Student: An arginine sticks out from a strand near the start of this target, a RelE/ParE family toxin. How does the nanobody meet it?

Target: MKRRVVLARAVERDLVRLSDFLAGKSPQAARRSADAIKAAVRSLETFALRGRVTASDLRELNVDFGRDGYVIQYRVEPEIVLVLRISHALEDREP

Starting nanobody: QVQLAETGGGLVQPGGARTLSCAASESISSLSAIGWYRQAPGKPRELVAEIVGRFLINYGDSLKGRFTISRDNAANTVNLQMNNLAPEDTALYYCNAILLYDDEVFNYWGQGTQVTVSS

Here is the predicted structure of the unmutated complex.
């Protein structure tokens, strides 16, 4: 069963921050990073339970990219996946 | 409360093109998702196209390459360009928006605009 993926407002700021960091070093890396994140987020439409459980209704999905990658924090509801935050794997994650 | 108003529907000849527009009462940049669904008589409502944040664009499986969704920030509208229309595209087309408020999901629908592709 497919779920509709939606993004919390904080994710928009997260994506800008993550893109700006890489774009200053390599525009090509920033594009590849964005593509990797998009693919992972889109996979949650079909495979919402693939991320590890961190609380009763909260999950984290690791995204491989470069040495450290990213973490997608999300919540699964009956018909939607709510993406809450996206962070570089070495960043402090907020609730 | 988000209000959505669709325009641009009407009668179109096969092979023709048409642009639908959805105006929102809230800034479209503040919506978590906005897009288009359609429902033909006797069929379930189906996704046509949606923009999730400013990050993902999804299209319905049956529409490959013929339809394009875009946002117009100056007009605060989300537009659906439909090309090479066929009778099977005849449907009531609905604008839909998702607003997240304090992590609660609110789902809004417009009244719909009819697109009829006649022979």
């Amino acid at each position: 069963m497919k779920r509709r993926v939606v993004l919390a407002r904080a994710v928009e700021r997260d994506l800008v921050r993550l893109s700006d960091f890489l774009a200053g070093k390599s525009p090509q890396a920033a594009r590849r990073s964005a593509d990797a994140i998009k693919a992972a987020v889109r996979s949650l439409e079909t495979f919402a339970l693939r991320g590890r459980v961190t609380a009763s209704d909260l999950r984290e999905l690791n995204v491989d990219f470069g040495r450290d990658g990213y973490v997608i924090q999300y919540r699964v509801e009956p018909e939607i996946v709510l993406v809450l935050r996206i962070s570089h794997a070495l960043e402090d994650r907020e609730p | 409360q988000v209000q959505l108003a669709e325009t641009g529907g009407g009668l179109v000849q096969p092979g023709g093109a048409r642009t639908l527009s959805c105006a929102a009462s809230e800034s479209i940049s503040s919506l978590s998702a906005i897009g288009w669904y359609r429902q033909a008589p006797g069929k379930p409502r189906e996704l046509v196209a949606e923009i999730v944040g400013r990050f993902l664009i999804n299209y319905g499986d049956s529409l490959k390459g013929r339809f394009t969704i875009s946002r117009d920030n100056a007009a605060n509208t989300v537009n659906l360009q439909m090309n090479n229309l066929a009778p099977e595209d005849t449907a009531l087309y609905y604008c839909n928006a998702i607003l997240l408020y304090d992590d609660e999901v609110f789902n809004y629908w417009g009244q719909g605009t009819q697109v009829t592709v006649s022979s």

Tutor: Numbering each chain sequentially, that is Arg4. The binder's Glu50 forms a salt bridge with it, Asn96 hydrogen-bonds to it, and Tyr37 and Ile98 lie against it. CDR2 also reaches the target's helices, while CDR3 covers its strands. All structures and outcomes here are computed predictions, not measurements.

Student: What comes of asparagine in place of the binder's Asp103, in CDR3?

Tutor: The modelled interaction holds level, so the starting design remains the running best. Both residues hydrogen-bond to the target's Arg75 through their backbone, which may be why losing the charge matters little.

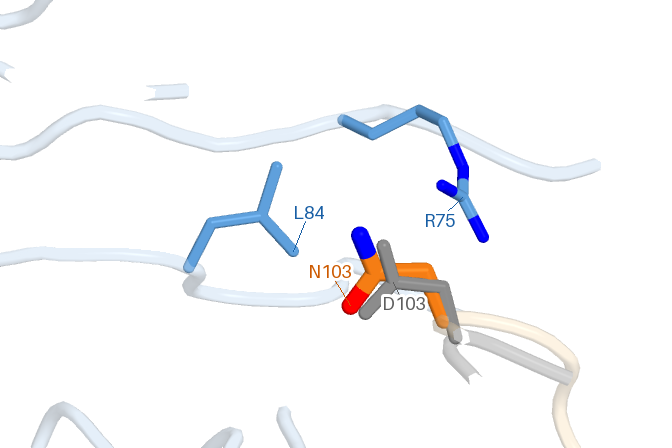
Asparagine in place of Asp103 near Arg75 and Leu84, with the old side chain gray, the new one orange and target residues blue. The close-ups each come from a single predicted structure, whose polar contacts are dashed; some don't hold up in repeat predictions, and the text doesn't count them.

Student: And proline in place of Ile57, in CDR2?

Tutor: The modelled interaction gets weaker, with no reliable binding pose. Ile57 only grazes the target's Arg42, so lost contact explains little; proline may distort the backbone carrying its neighbours.

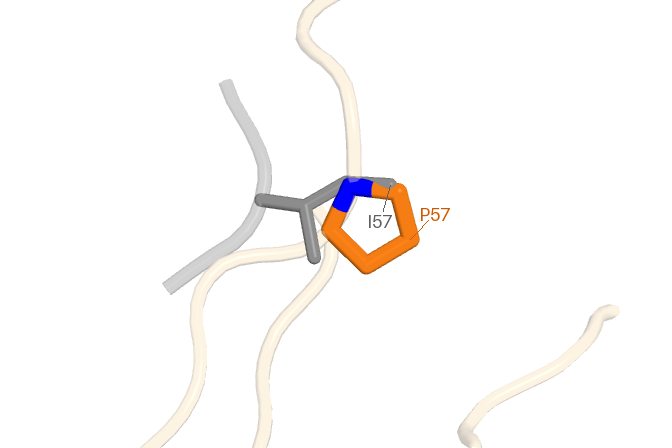
Proline in place of Ile57, with no target residue close enough to draw.

Student: What about tyrosine in place of Phe55, in the same loop?

Tutor: That weakens the modelled interaction and leaves the pose uncertain. Phe55 sits among the target's Leu7, Leu15, Ile37, Lys38 and Val41. This largely greasy pocket probably has neither room nor a partner for an added hydroxyl.

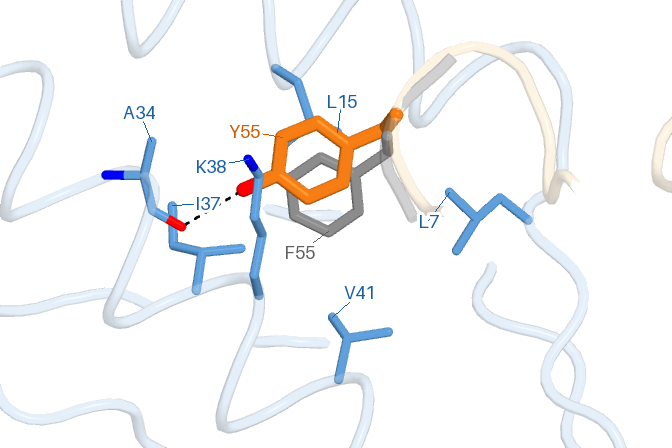
Tyrosine in place of Phe55 among Leu7, Leu15, Ile37, Lys38 and Val41.

Student: Next door, glycine in place of Arg54?

Tutor: The modelled interaction is about unchanged, and the running best stands. Arginine's salt bridge, packing and backbone hydrogen bond with the target's Glu12 all disappear, while Leu56 takes over Val41 from Phe55. Apparently the salt bridge brings little net benefit.

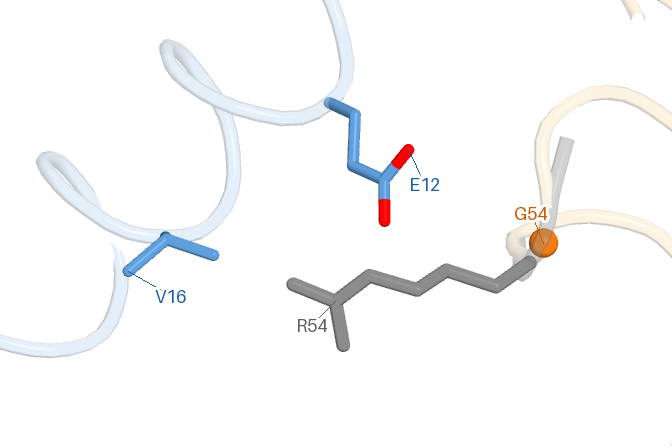
Glycine in place of Arg54 near Glu12 and Val16.

Student: How does tyrosine in place of Phe106, in CDR3, fare?

Tutor: It makes no real difference to the modelled interaction and is not kept. Neither ring touches the target consistently.

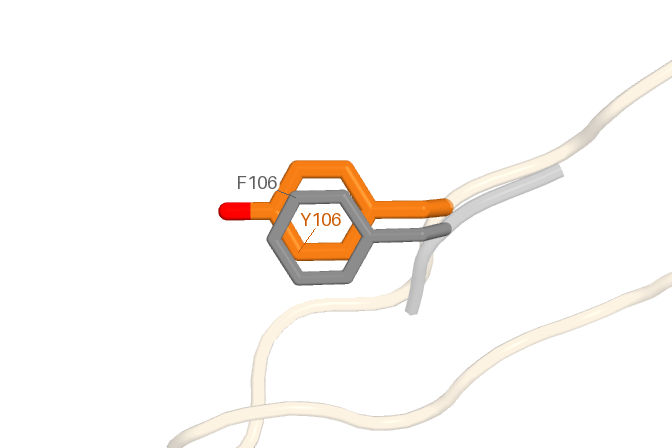
Tyrosine in place of Phe106, with no target residue within drawing range.

Student: Suppose a design has both lysine in place of Arg54 and leucine in place of Asp103.

Tutor: Its modelled interaction is weaker. The original residues meet the target's Glu12 and Arg75 respectively, but without a dependable new pose, or either substitution alone, the blame cannot be assigned.

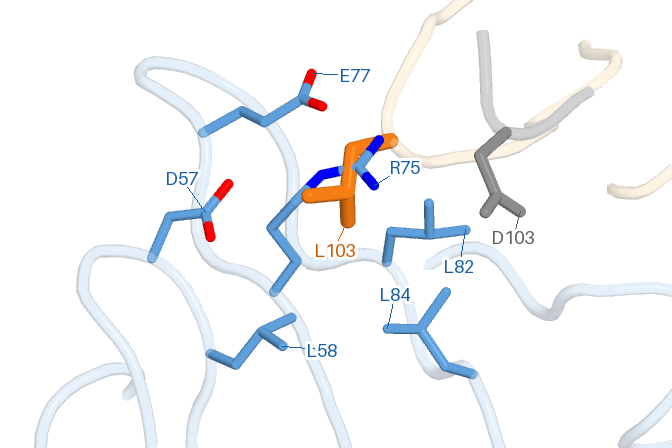
Leucine in place of Asp103, laid onto the earlier pose near Arg75, Glu77, Leu82 and Leu84.

Student: And tyrosine in place of Asn58, in CDR2?

Tutor: The modelled interaction stays much the same, as does the running best. Asparagine hydrogen-bonds to the target's Arg42 and Glu45; tyrosine instead rests against Lys38 and Arg42 and bonds to Lys38's backbone. Ile57 gains a bond to Lys38, but Ser32's bond to Leu7 and Arg54's salt bridge go. The gains and losses seem to cancel.

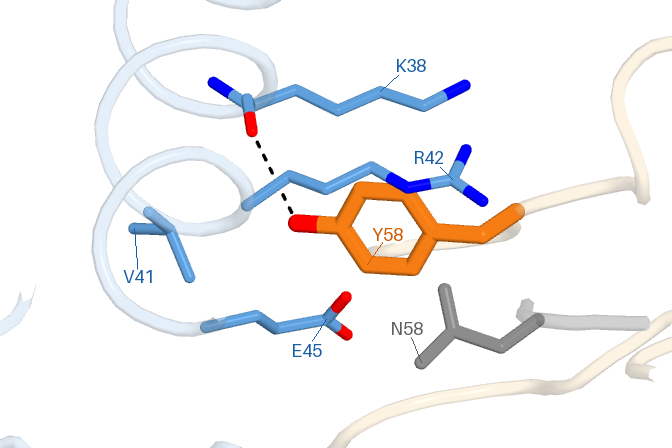
Tyrosine in place of Asn58 beside Lys38, Val41, Arg42 and Glu45.

Student: What does isoleucine in place of Val52, also in CDR2, do?

Tutor: It leaves the modelled interaction roughly level and is not adopted. The side chain keeps the target's Leu7 and trades Val6 for Val5, while Ser32 loses its bond to Leu7's backbone. This nonpolar patch seems to tolerate an extra carbon.

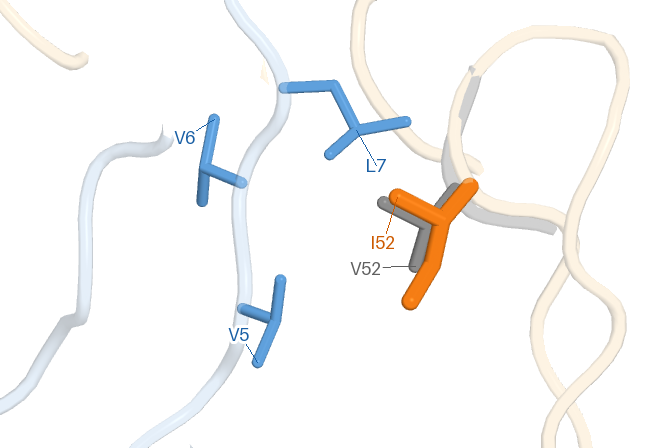
Isoleucine in place of Val52 beside Val5, Val6 and Leu7.

Student: How about tyrosine in place of Asp103?

Tutor: The modelled interaction weakens, and no convincing pose emerges. The backbone bond to the target's Arg75 needs no particular side chain, but a bulky ring may not fit beside it.

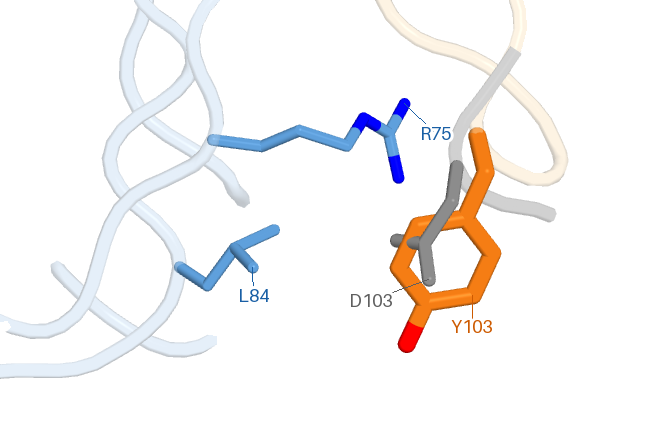
Tyrosine in place of Asp103 near Arg75 and Leu84.

Student: And leucine in place of Phe55?

Tutor: The modelled interaction gets stronger, making this the running best. Leucine gives up the target's Ile37 but still nestles against Leu7, Leu15, Lys38 and Val41. Taken with the tyrosine result, this suggests a snug pocket that prefers a smaller hydrophobic side chain.

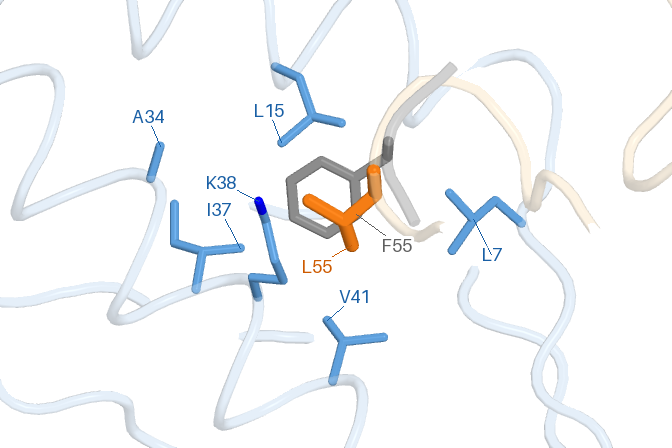
Leucine in place of Phe55 among Leu7, Leu15, Ile37, Lys38 and Val41.

Student: On that design, what about valine in place of Ala33, in CDR1?

Tutor: It strengthens the modelled interaction and is carried forward. Alanine just brushes the target's Arg4, whereas valine also brushes Val5 and Val6, and the binder's Val52 settles against Val5. Better filling along this strand may outweigh Asp103 losing its Arg75 bond and Glu50 nearing the like-charged Glu45.

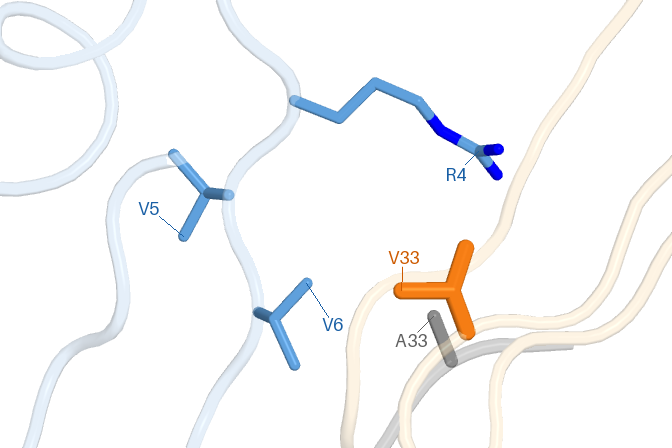
Valine in place of Ala33 beside Arg4, Val5 and Val6.

Student: What follows from serine in place of Arg54 together with asparagine in place of Asp103?

Tutor: A stronger modelled interaction, so both join the running best. Serine keeps the backbone hydrogen bond to the target's Glu12 and replaces arginine's packing with a side-chain hydrogen bond. Position 103 only skims Arg75, before and after. The new bond is a plausible cause, but this design cannot separate the substitutions.

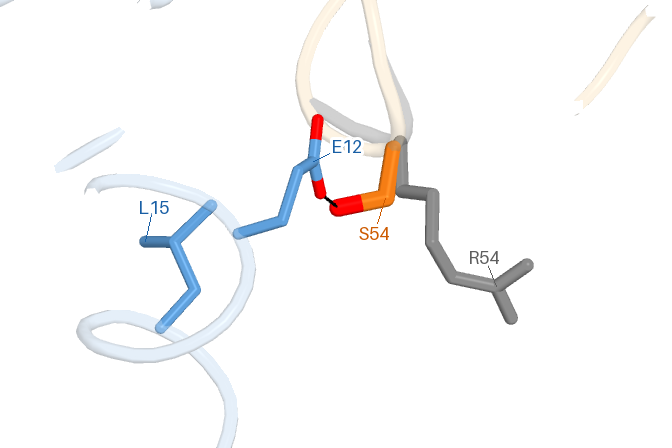
Serine in place of Arg54 near Glu12 and Leu15.

Student: And tyrosine in place of Val52?

Tutor: The modelled interaction gets much weaker, with no trustworthy pose. Valine fits against the target's Val5 and Leu7, where isoleucine is also tolerated; an aromatic ring probably overfills the space.

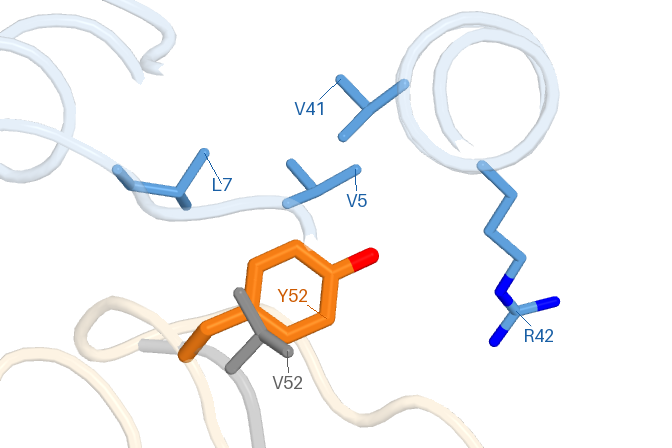
Tyrosine in place of Val52 near Val5, Leu7, Val41 and Arg42.

Student: What about asparagine in place of Ser54 with aspartate in place of Leu55?

Tutor: Together they weaken the modelled interaction sharply. Asparagine touches the target's Glu12 without serine's hydrogen bonds. Aspartate forms a salt bridge with Lys38 but abandons Leu7, Leu15 and Val41, and Val52 slips off Val5. A charge at a greasy pocket is probably costly, though either substitution could contribute.

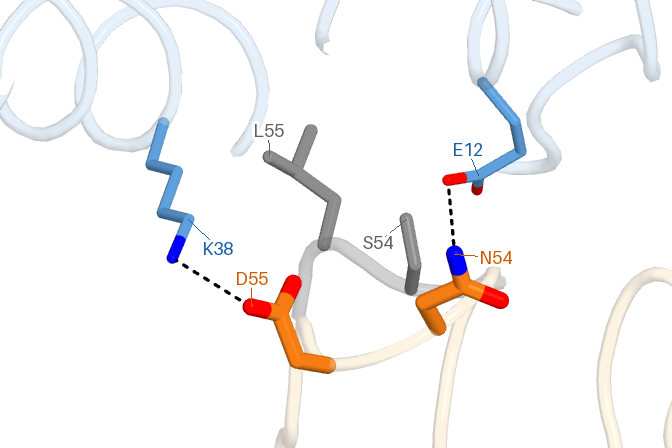
Asparagine in place of Ser54 and aspartate in place of Leu55 near Glu12 and Lys38, with the old binder laid onto the new pose.

Student: In CDR3, how does proline in place of Val105 fare?

Tutor: The modelled interaction grows stronger, and proline enters the running best. Both residues lean on the target's Ile80, so the contacts don't explain the gain. Proline may stiffen the loop in a suitable shape.

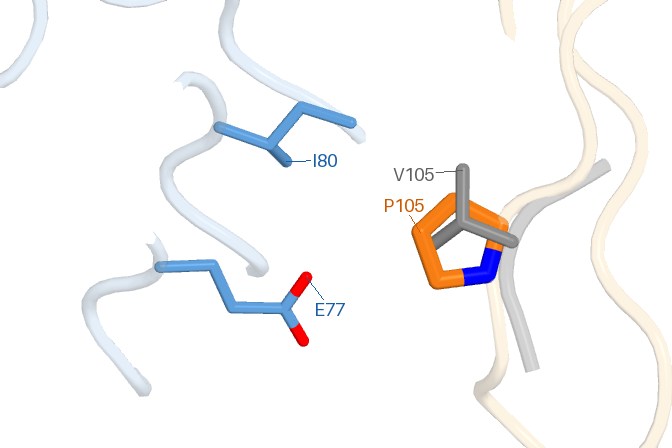
Proline in place of Val105 near Glu77 and Ile80.

Student: And serine in place of Ile98, in the same loop?

Tutor: The modelled interaction becomes far weaker. Isoleucine covers the target's Arg4 and Val6; serine only hydrogen-bonds to Arg4, and the binder's Tyr37 loses hold of that arginine. New contacts from Ser32 and Val33 don't compensate. Arg4 seems to need nonpolar cover along its stem as well as polar partners at its tip.

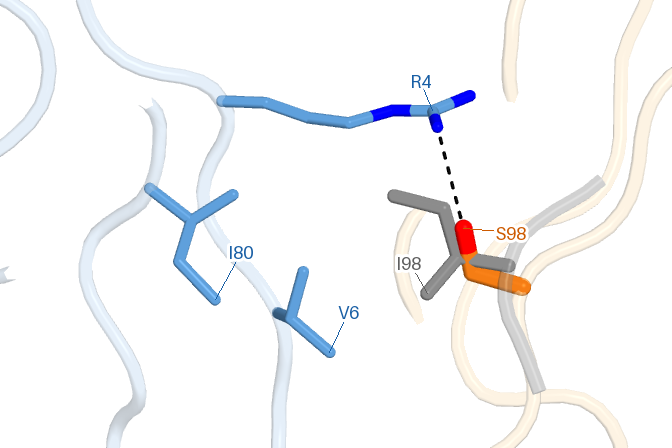
Serine in place of Ile98 near Arg4, Val6 and Ile80.

Student: What about glycine in place of Ser54?

Tutor: The modelled interaction is weaker, so serine stays. Glycine loses both the side-chain and backbone hydrogen bonds to the target's Glu12. Since glycine roughly matches arginine in the earlier design, serine seems to suit this spot better than either.

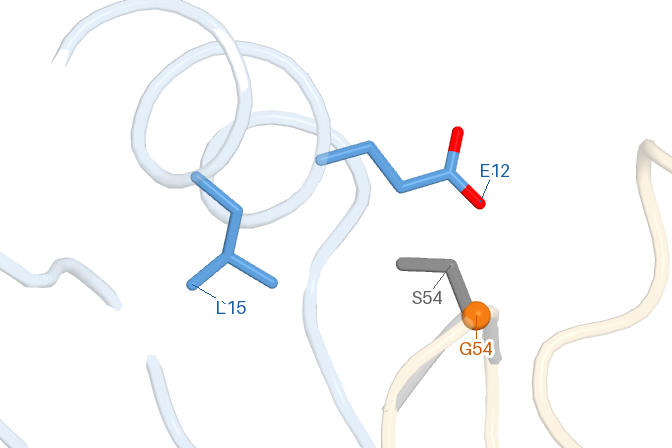
Glycine in place of Ser54 near Glu12 and Leu15.

Student: Which design is best overall?

Tutor: The one combining Val33, Ser54, Leu55, Asn103 and Pro105. Its modelled interaction is much stronger than the starting design's, and its interface is confidently predicted.

Final nanobody: QVQLAETGGGLVQPGGARTLSCAASESISSLSVIGWYRQAPGKPRELVAEIVGSLLINYGDSLKGRFTISRDNAANTVNLQMNNLAPEDTALYYCNAILLYDNEPFNYWGQGTQVTVSS

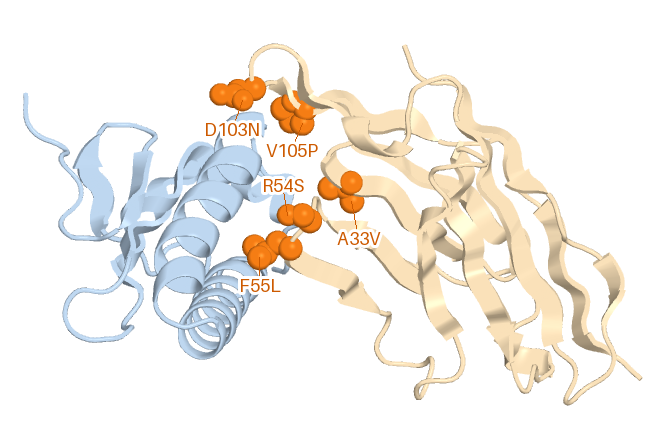
The final complex, with the target pale blue, the binder pale orange and side chains differing from the start as orange spheres.

Student: So what does this target want from a binder?

Tutor: The predictions favor surrounding its Arg4 with the binder's Tyr37, Glu50 and Asn96, plus hydrophobic bulk at 98. They favor modest aliphatic side chains along the strand from Val5 to Leu7, at binder positions 33 and 52, and leucine at 55 in the pocket between Leu7, Leu15 and Val41. At the edges, they favor serine at 54 for the target's Glu12, a small polar residue at 103 near Arg75, and proline at 105 against Ile80.

They disfavor tyrosine at 52, 55 or 103, proline at 57, shrinking 98 to serine, and probably a charge at 55. Here, a new salt bridge or hydrogen bond is not predicted to repay lost hydrophobic packing.